Reading a minibinder's interface with curlin

The binder covers a surface of Kluyvera curlin made mostly of strands and loops near the C-terminal end of the sequence shown. The first and third strands of the 63-residue binder pair with target strands through backbone hydrogen bonds. All structures here are computed, and every effect on binding is a prediction drawn from a modelled interface, with nothing measured.

Target sequence: MADLTPDFNRRLNQGEIMKRCYLLIAILGYSCLASAGSDLAGSEFSVLDRLSRGYDMTAITGQQGNNNIAAINQSGGHSVAAISQNGEHNSALLNQNGFNNRAALAQYGRGNNASVNQSGTNNTVYLVQVGIANDADITQTGFDNTAVVIDKGRNNLTQINQTGTNRNAGVVQNSAGMAIRITQN

Starting binder, the first lead: MKKSKAEVEIWSRDDDKPLYKYEFEAETDKDDIQNVFVEMSEDGEVMVIINIGNKTLKIRVKA

The two are predicted to dock like this:
């Protein structure tokens, strides 16, 4: 049963949700929506900057477990990519084309699959998958687009397609066997 | 001239047709649709939150 009650006068703290997600992907992956990192407000967006350390292009992978596959393809300049995989048969593909694109992907569990494509300038992805057989497909084209995905379920699909400027999307899934697609132009 | 647009689709992976589909399109550049948030809980409750300009639309459904 759908509940379509509009709430035009209620404002969600979208910026706070996105800050919390950004902060925690590079550290642990489990607490992106938790408030554990809220005391880092002035520094939460600098985690990717520390990974970059002023290099022209940065790609970092860390894998623990068996049969995990990670691939990073970068062209342009000043982009940052990090993939962390822990478990079995997790797959991550990250393509960055353009300048100052940033992506951090963390997969924990078994059979999680992620595909991230960024084209343009200053696009940001944070992706955390915890569980079994969760799929994510994120495509960004343009300027200053941000996508955050946290999937803690089983057999879920998340698709985000952003085209344009300053498009921000967030998805949190704790379900099983469900799919969510967001398209912004 | 491009109009800002947002779509949210939610479905079961056992059934490829959408259970819910929401489409929004901005009429003016003041109504730019920048932020979309979707949360699905373990019990199947879904919250969709969309900012249209300085307005917030909140949709709650059960999948």
């Amino acid at each position: 049963m759908a509940d379509l009650t509009p709430d035009f006068n209620r404002r969600l703290n979208q910026g706070e949700i996105m800050k919390r997600c950004y902060l925690l992907i590079a550290i642990l992956g489990y607490s992106c929506l938790a408030s554990a990192g809220s005391d880092l407000a002035g520094s939460e967006f600098s985690v990717l900057d520390r990974l970059s350390r002023g290099y022209d292009m940065t790609a970092i992978t860390g894998q623990q477990g068996n049969n995990n596959i990670a691939a990073i393809n970068q062209s342009g300049g000043h982009s940052v990519a990090a993939i962390s995989q822990n478990g079995e048969h997790n797959s991550a593909l990250l393509n960055q084309n353009g300048f100052n694109n940033r992506a951090a992907l963390a997969q924990y569990g078994r059979g999680n699959n992620a595909s991230v494509n960024q084209s343009g300038t200053n696009n940001t992805v944070y992706l955390v998958q915890v569980g079994i057989a969760n799929d994510a497909d994120i495509t960004q084209t343009g300027f200053d687009n941000t996508a955050v995905v946290i999937d803690k379920g089983r057999n879920n699909l998340t698709q985000i397609n952003q085209t344009g400027t300053n498009r921000n999307a967030g998805v949190v899934q704790n379900s099983a066997g469900m799919a969510i697609r967001i398209t912004q132009n | 001239m491009k109009k800002s647009k947002a779509e949210v689709e939610i479905w079961s992976r056992d059934d490829d047709k959408p259970l819910y589909k929401y489409e929004f399109e901005a009429e003016t550049d003041k109504d730019d649709i920048q932020n979309v948030f979707v949360e699905m809980s373990e019990d199947g409750e879904v919250m969709v939150i969309i900012n249209i300009g300085n307005k917030t639309l909140k949709i709650r459904v059960k999948a």

Round 1. What does E7I/E39A do? Binder E7, in the first strand, makes a backbone hydrogen bond with target T183, and E39, in the third, packs against target V172.

Result: Predicted affinity is higher, and both replacements are kept. I7 retains the backbone bond, A39 only grazes V172, and the binder shifts, bringing F37 against target L28. Removing two charges that had no salt bridge to the target may help, but their effects cannot be separated.

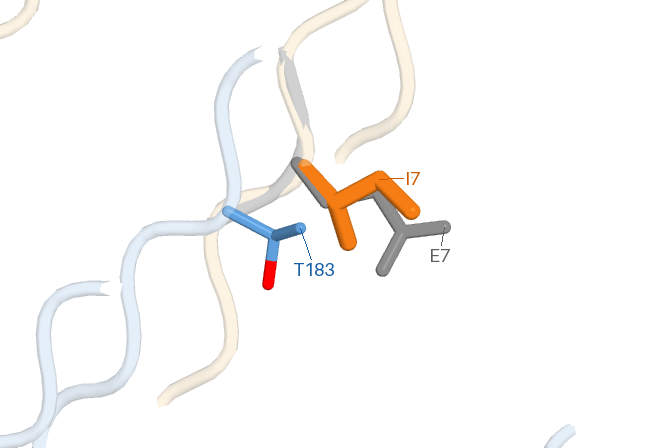
E7I near target T183, with the old binder overlaid on the new pose; in close-ups the old side chain is gray, the new one orange and the target blue. Here and below, any dashes link polar atoms that lie close in one sampled model; the description keeps to bonds found in a majority of the models.

Round 2. The binder's terminal residue, A63, brushes target M178. How does A63L compare with the current lead?

Result: Predicted affinity is about the same, so A63 stays. Leucine also just brushes M178, and its extra bulk apparently finds nothing to fill. The pose shifts and F37 leaves target L28.

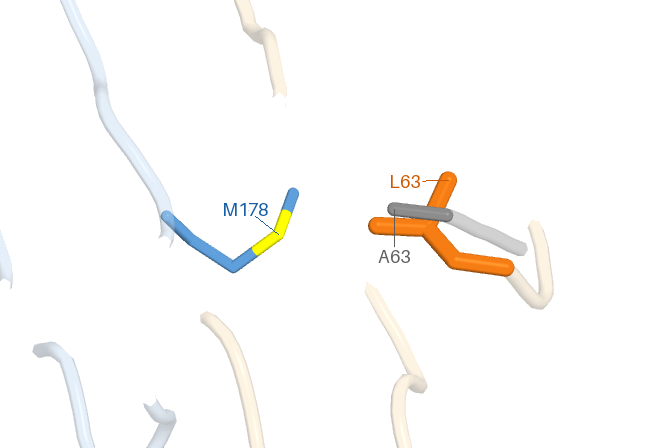
A63L beside target M178.

Round 3. Binder S41, at the end of the third strand, lies lightly against target N174 and S175. What follows from S41D?

Result: Predicted affinity rises, and D41 joins the current lead. Aspartate touches the same residues just as lightly, while the binder moves and F37 loses target L28. These contacts do not explain the gain.

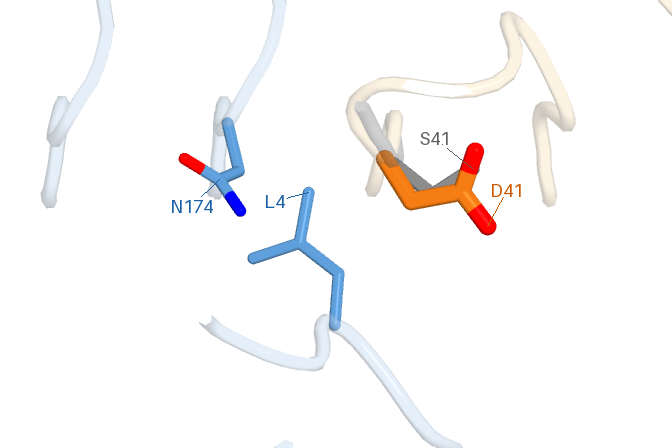
S41D with target L4 and N174, the old binder overlaid on the new pose.

Round 4. Binder I10, in the first strand, grazes target M178, A179 and I180, and L19, in the second, grazes M178. What is the effect of I10T/L19V?

Result: The pair is dropped, as predicted affinity is much lower. The pose changes and neither new residue reaches M178. Such faint contacts hardly account for the fall; smaller or more polar side chains may instead weaken the binder's own hydrophobic core.

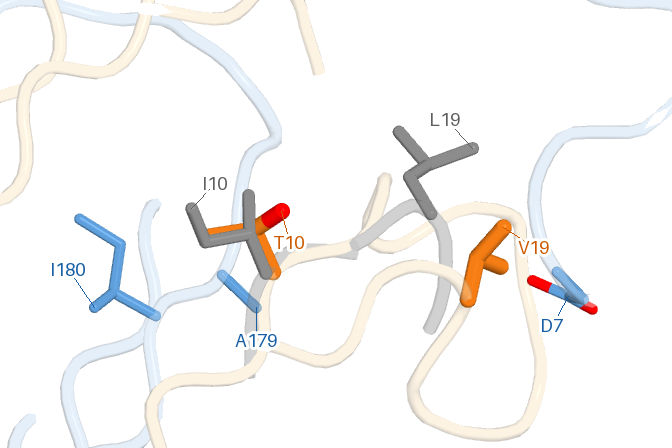
I10T/L19V with target D7, A179 and I180, the old binder overlaid on the new pose.

Round 5. How does K3L/W11R/M40I fare? In the binder's first strand, K3 skims target N185, while W11 packs on target L157, A179 and R181 and pairs with the A179 backbone. Binder M40 pairs with the backbone of target V172 and N174 and packs on S175, M178 and I180.

Result: Predicted affinity is higher, and all three carry forward. L3 and I40 keep their predecessors' contacts, and R11 holds only those with A179. Nearby, binder R13 loses target M178 but gains packing on D135 and a hydrogen bond to the A133 backbone. A better seated R13 could contribute, as could isoleucine's preference for strands, though no replacement can be credited alone.

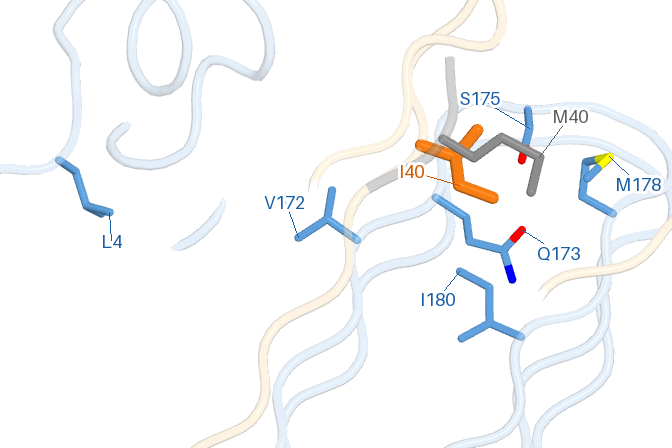
M40I among target L4, V172, Q173, S175, M178 and I180.

Round 6. Binder K5, in the first strand, pairs with the backbone of target N185. Does K5R change anything?

Result: Predicted affinity barely moves, and K5 remains. The pose shifts and binder F37 meets target I17. Arginine keeps the charge and the backbone bond, which probably makes the two residues interchangeable.

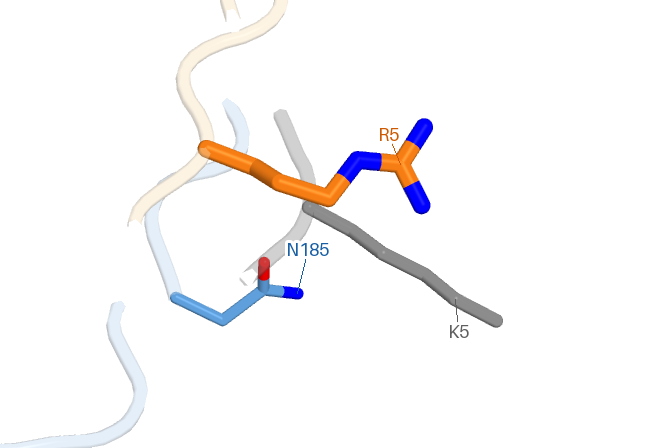
K5R beside target N185.

Round 7. What about K5R/R11F/I33P? Binder K5 pairs with target N185, R11 pairs with and packs on target A179, and loop residue I33 just reaches target R167.

Result: Predicted affinity is lower, so the current lead stands. R5 keeps its bond, F11 adds packing on target R181, and P33 packs on target N166. Binder D31 and Q34 form new backbone bonds with N166, but Q34 loses its earlier bond there and D32 loses its salt bridge to R167. K5R alone was neutral, so suspicion falls on F11 or on a loop reshaped by the rigid proline.

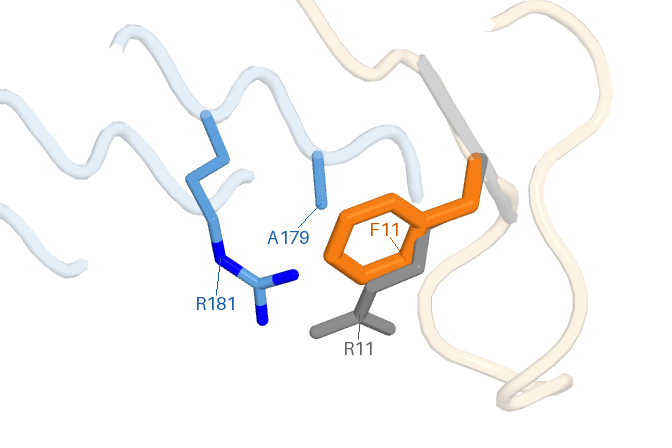
R11F with target A179 and R181, the old binder overlaid on the new pose.

Round 8. In the current lead, loop residue D32 forms a salt bridge with target R167, A39 packs on target F8, and loop residue E42 grazes target N174. What does D32W/A39Y/E42N bring?

Result: Predicted affinity falls sharply, and none is kept. W32 has only a backbone bond to R167, Y39 packs on target V172 instead of F8, and N42 pairs with the N174 backbone. As the binder shifts, its S4 also loses a hydrogen bond to R167. The missing charge pair and the bulk at position 39 are both plausible causes.

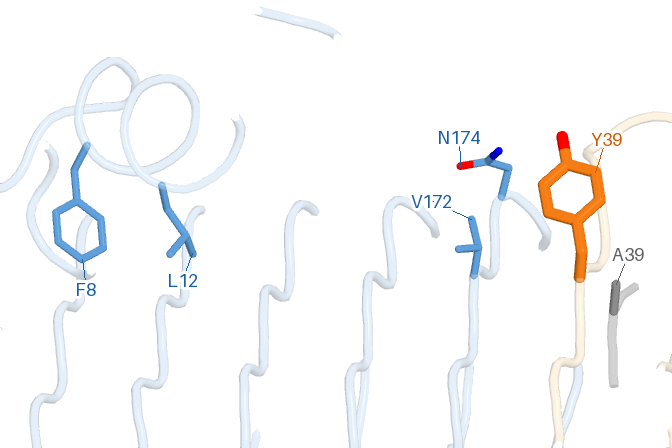
A39Y among target F8, L12, V172 and N174.

Round 9. Binder R11 rests on target A179. In the following loop, R13 makes a salt bridge with target D135, hydrogen bonds with A133, N155, N156 and G177, and packs on L157 and its surroundings. How does R11F/R13H compare?

Result: The pair gives lower predicted affinity and is set aside. F11 again adds target R181. H13 packs on target L157, G177 and M178, but of the polar contacts only the G177 backbone bond survives. Histidine, shorter and mostly uncharged, probably cannot sustain arginine's network, although F11 may share the cost.

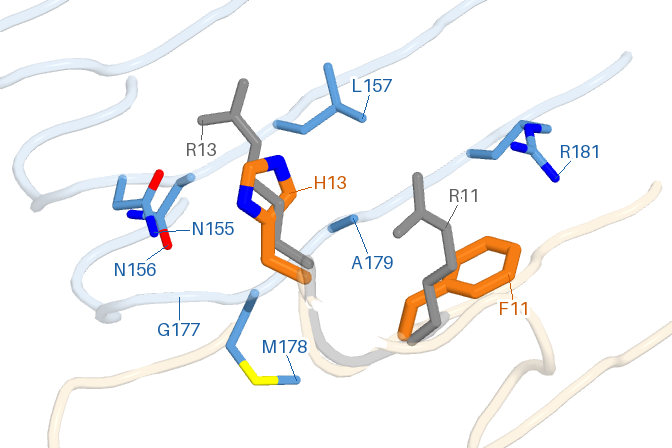
R11F/R13H with target N155, N156, L157, G177, M178, A179 and R181.

Round 10. What happens with D32L/E42K, given that binder D32 pairs its charge with target R167 and E42 lightly touches target N174?

Result: Predicted affinity is much lower, and the current lead is retained. L32 makes only a backbone bond to R167, and K42 skims target N174 and S175. The shifted pose also breaks the bond from binder S4 to R167 and the salt bridge from binder E9 to target R181. As in round 8, losing the aspartate is a likely cause, though it is not isolated.

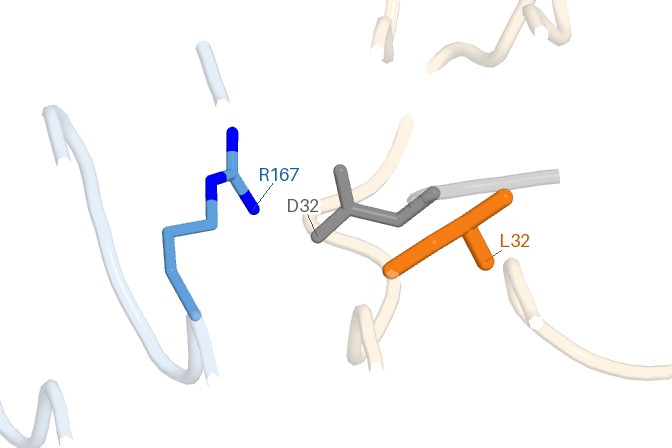
D32L beside target R167.

Round 11. Binder E42 sits at the rim of the interface, grazing target N174. What does the shorter acid of E42D do?

Result: There is no clear change in predicted affinity, so E42 stays. D42 grazes N174 too, suggesting that side-chain length matters little here when the charge is preserved.

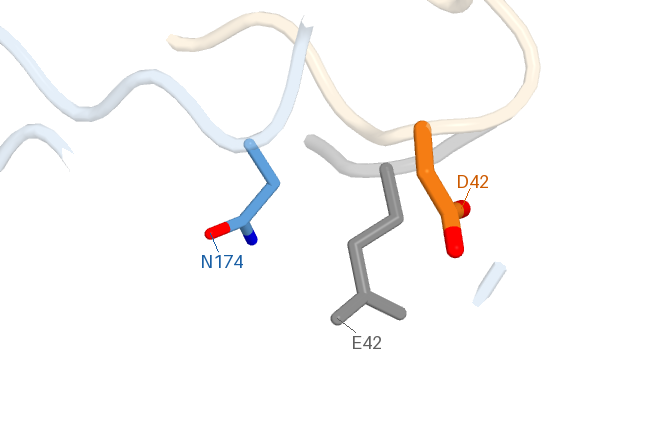
E42D beside target N174.

Round 12. Binder G44, in the fourth strand, has no lasting contact with the target. What comes of G44L?

Result: Predicted affinity holds level, and glycine is retained. L44 packs on target M178, and binder M47 meets target L12. The added hydrophobic contact may be too peripheral to matter, or offset by losing glycine's flexibility.

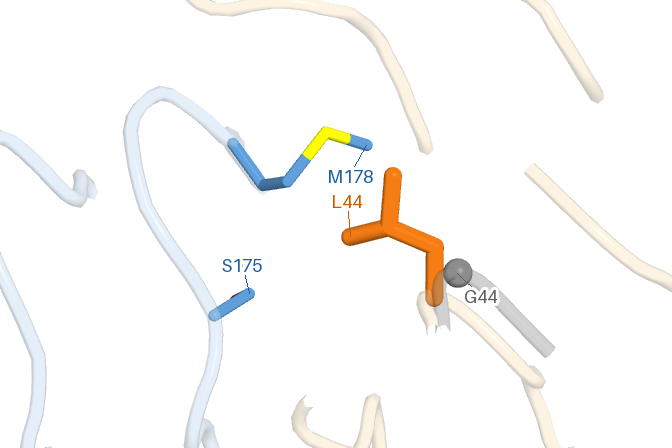
G44L near target S175 and M178.

Round 13. Binder F37, in the third strand, packs on target G170 and V172. How does F37I fare?

Result: Predicted affinity is essentially unchanged, and F37 remains. I37 only brushes G170, so the ring's packing seems dispensable when another hydrophobic, strand-forming residue takes its place.

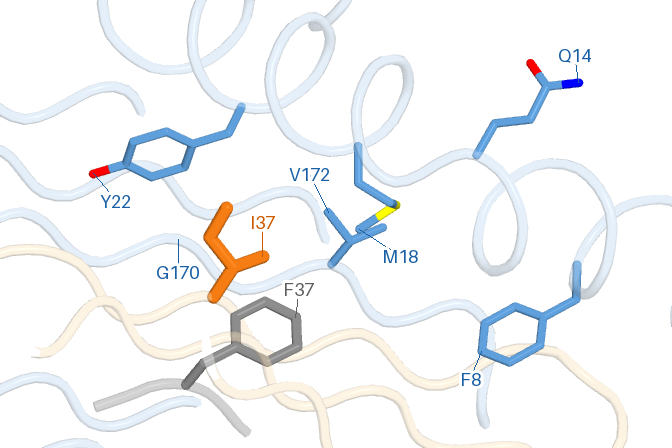
F37I with target F8, Q14, M18, Y22, G170 and V172.

Round 14. What is the effect of K5G/A39T/I40K? Binder K5 pairs with target N185, A39 packs on target F8, and I40 packs on target S175, M178 and I180 while pairing with V172 and N174.

Result: A large drop in predicted affinity leaves the current lead in place. Backbone pairing survives, but T39 trades F8 for V172, K40 loses I180, and binder S4 releases target R167 as the pose shifts. A charge probably suits the hydrophobic patch at M178 and I180 poorly, and glycine may loosen the first strand.

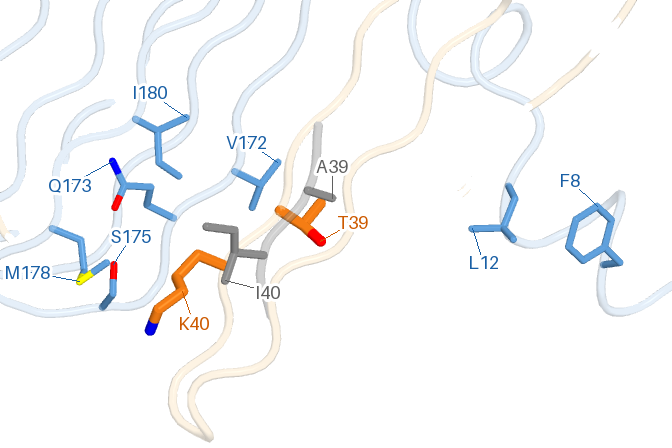
A39T/I40K with target F8, L12, V172, Q173, S175, M178 and I180.

Round 15. Binder K58, in the fifth strand, makes no steady contact with the target. Does K58R alter the picture?

Result: Predicted affinity stays about where it was, and K58 is kept. R58 just reaches target T5, probably too slight a contact to count.

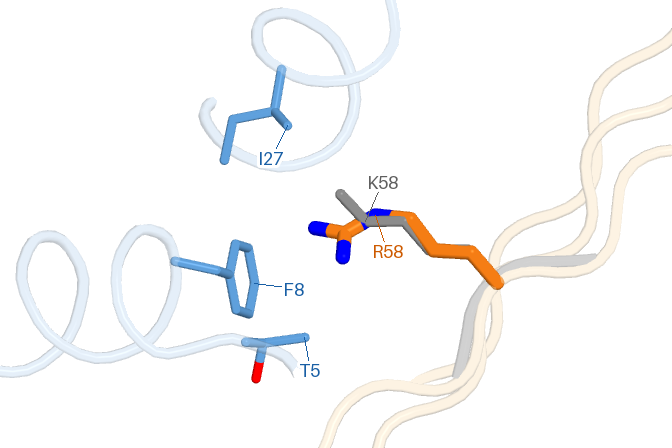
K58R with target T5, F8 and I27, the old binder overlaid on the new pose.

Round 16. Binder V38, in the third strand, pairs with the backbone of target G170 and V172 and packs on I180 and I182, while E42 grazes target N174. What does V38T/E42K do?

Result: Predicted affinity is lower, and neither is adopted. The pose shifts, K42 still grazes N174, and T38 keeps its backbone bonds and I180 but loses I182. Threonine swaps a methyl for a hydroxyl, likely a poor match for two isoleucines. E42K, also present in round 10, may contribute.

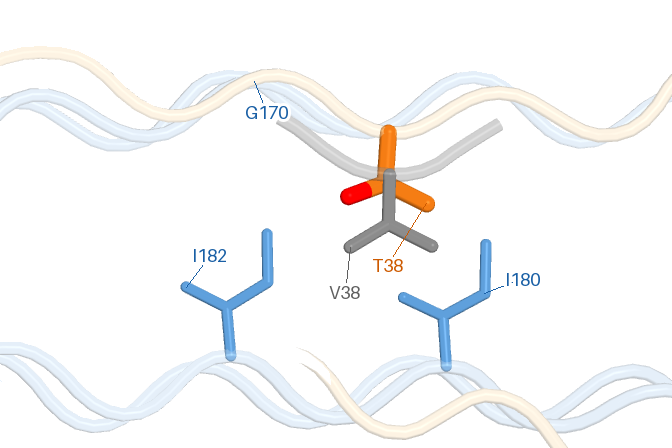
V38T with target G170, I180 and I182.

The best design overall is the one from round 5, carrying K3L/E7I/W11R/E39A/M40I/S41D. Its interface is confidently modelled, and its predicted affinity is much higher than that of the starting binder.

Final binder: MKLSKAIVEIRSRDDDKPLYKYEFEAETDKDDIQNVFVAIDEDGEVMVIINIGNKTLKIRVKA

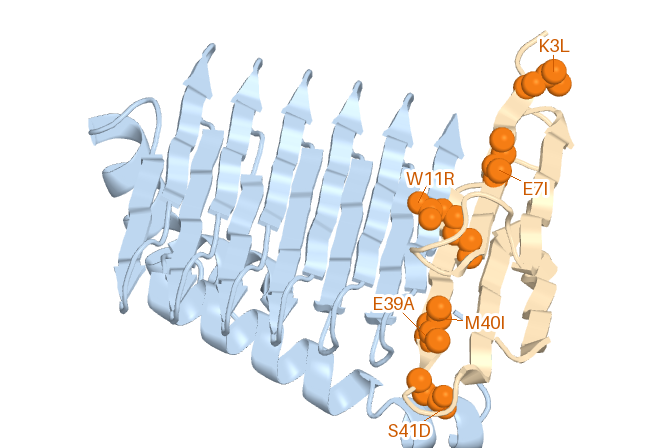
The final complex, with the target pale blue, the binder pale orange and side chains that differ from the start as orange spheres.

For this target, the predictions favor two paired strands: binder positions 5, 7, 9 and 11 along target N185 to A179, and 34, 36, 38 and 40 along target N168 to N174. They favor hydrophobic side chains at binder 36, 38 and 40, against target M178, I180 and I182, and a small alanine at 39, beside target F8. The preferred designs also match charges, with binder R13 at target D135, D32 at target R167 and E9 at target R181, and carry aspartate at 41 for reasons the contacts leave open.

The predictions disfavor designs that lose the R13 or D32 salt bridges, put polar residues at binder 38 or 40, enlarge A39, or shrink I10 and L19, although each warning rests on combined replacements. Conservative changes at binder 5, 42 and 58, and extra bulk at 44 or 63, offer no predicted gain.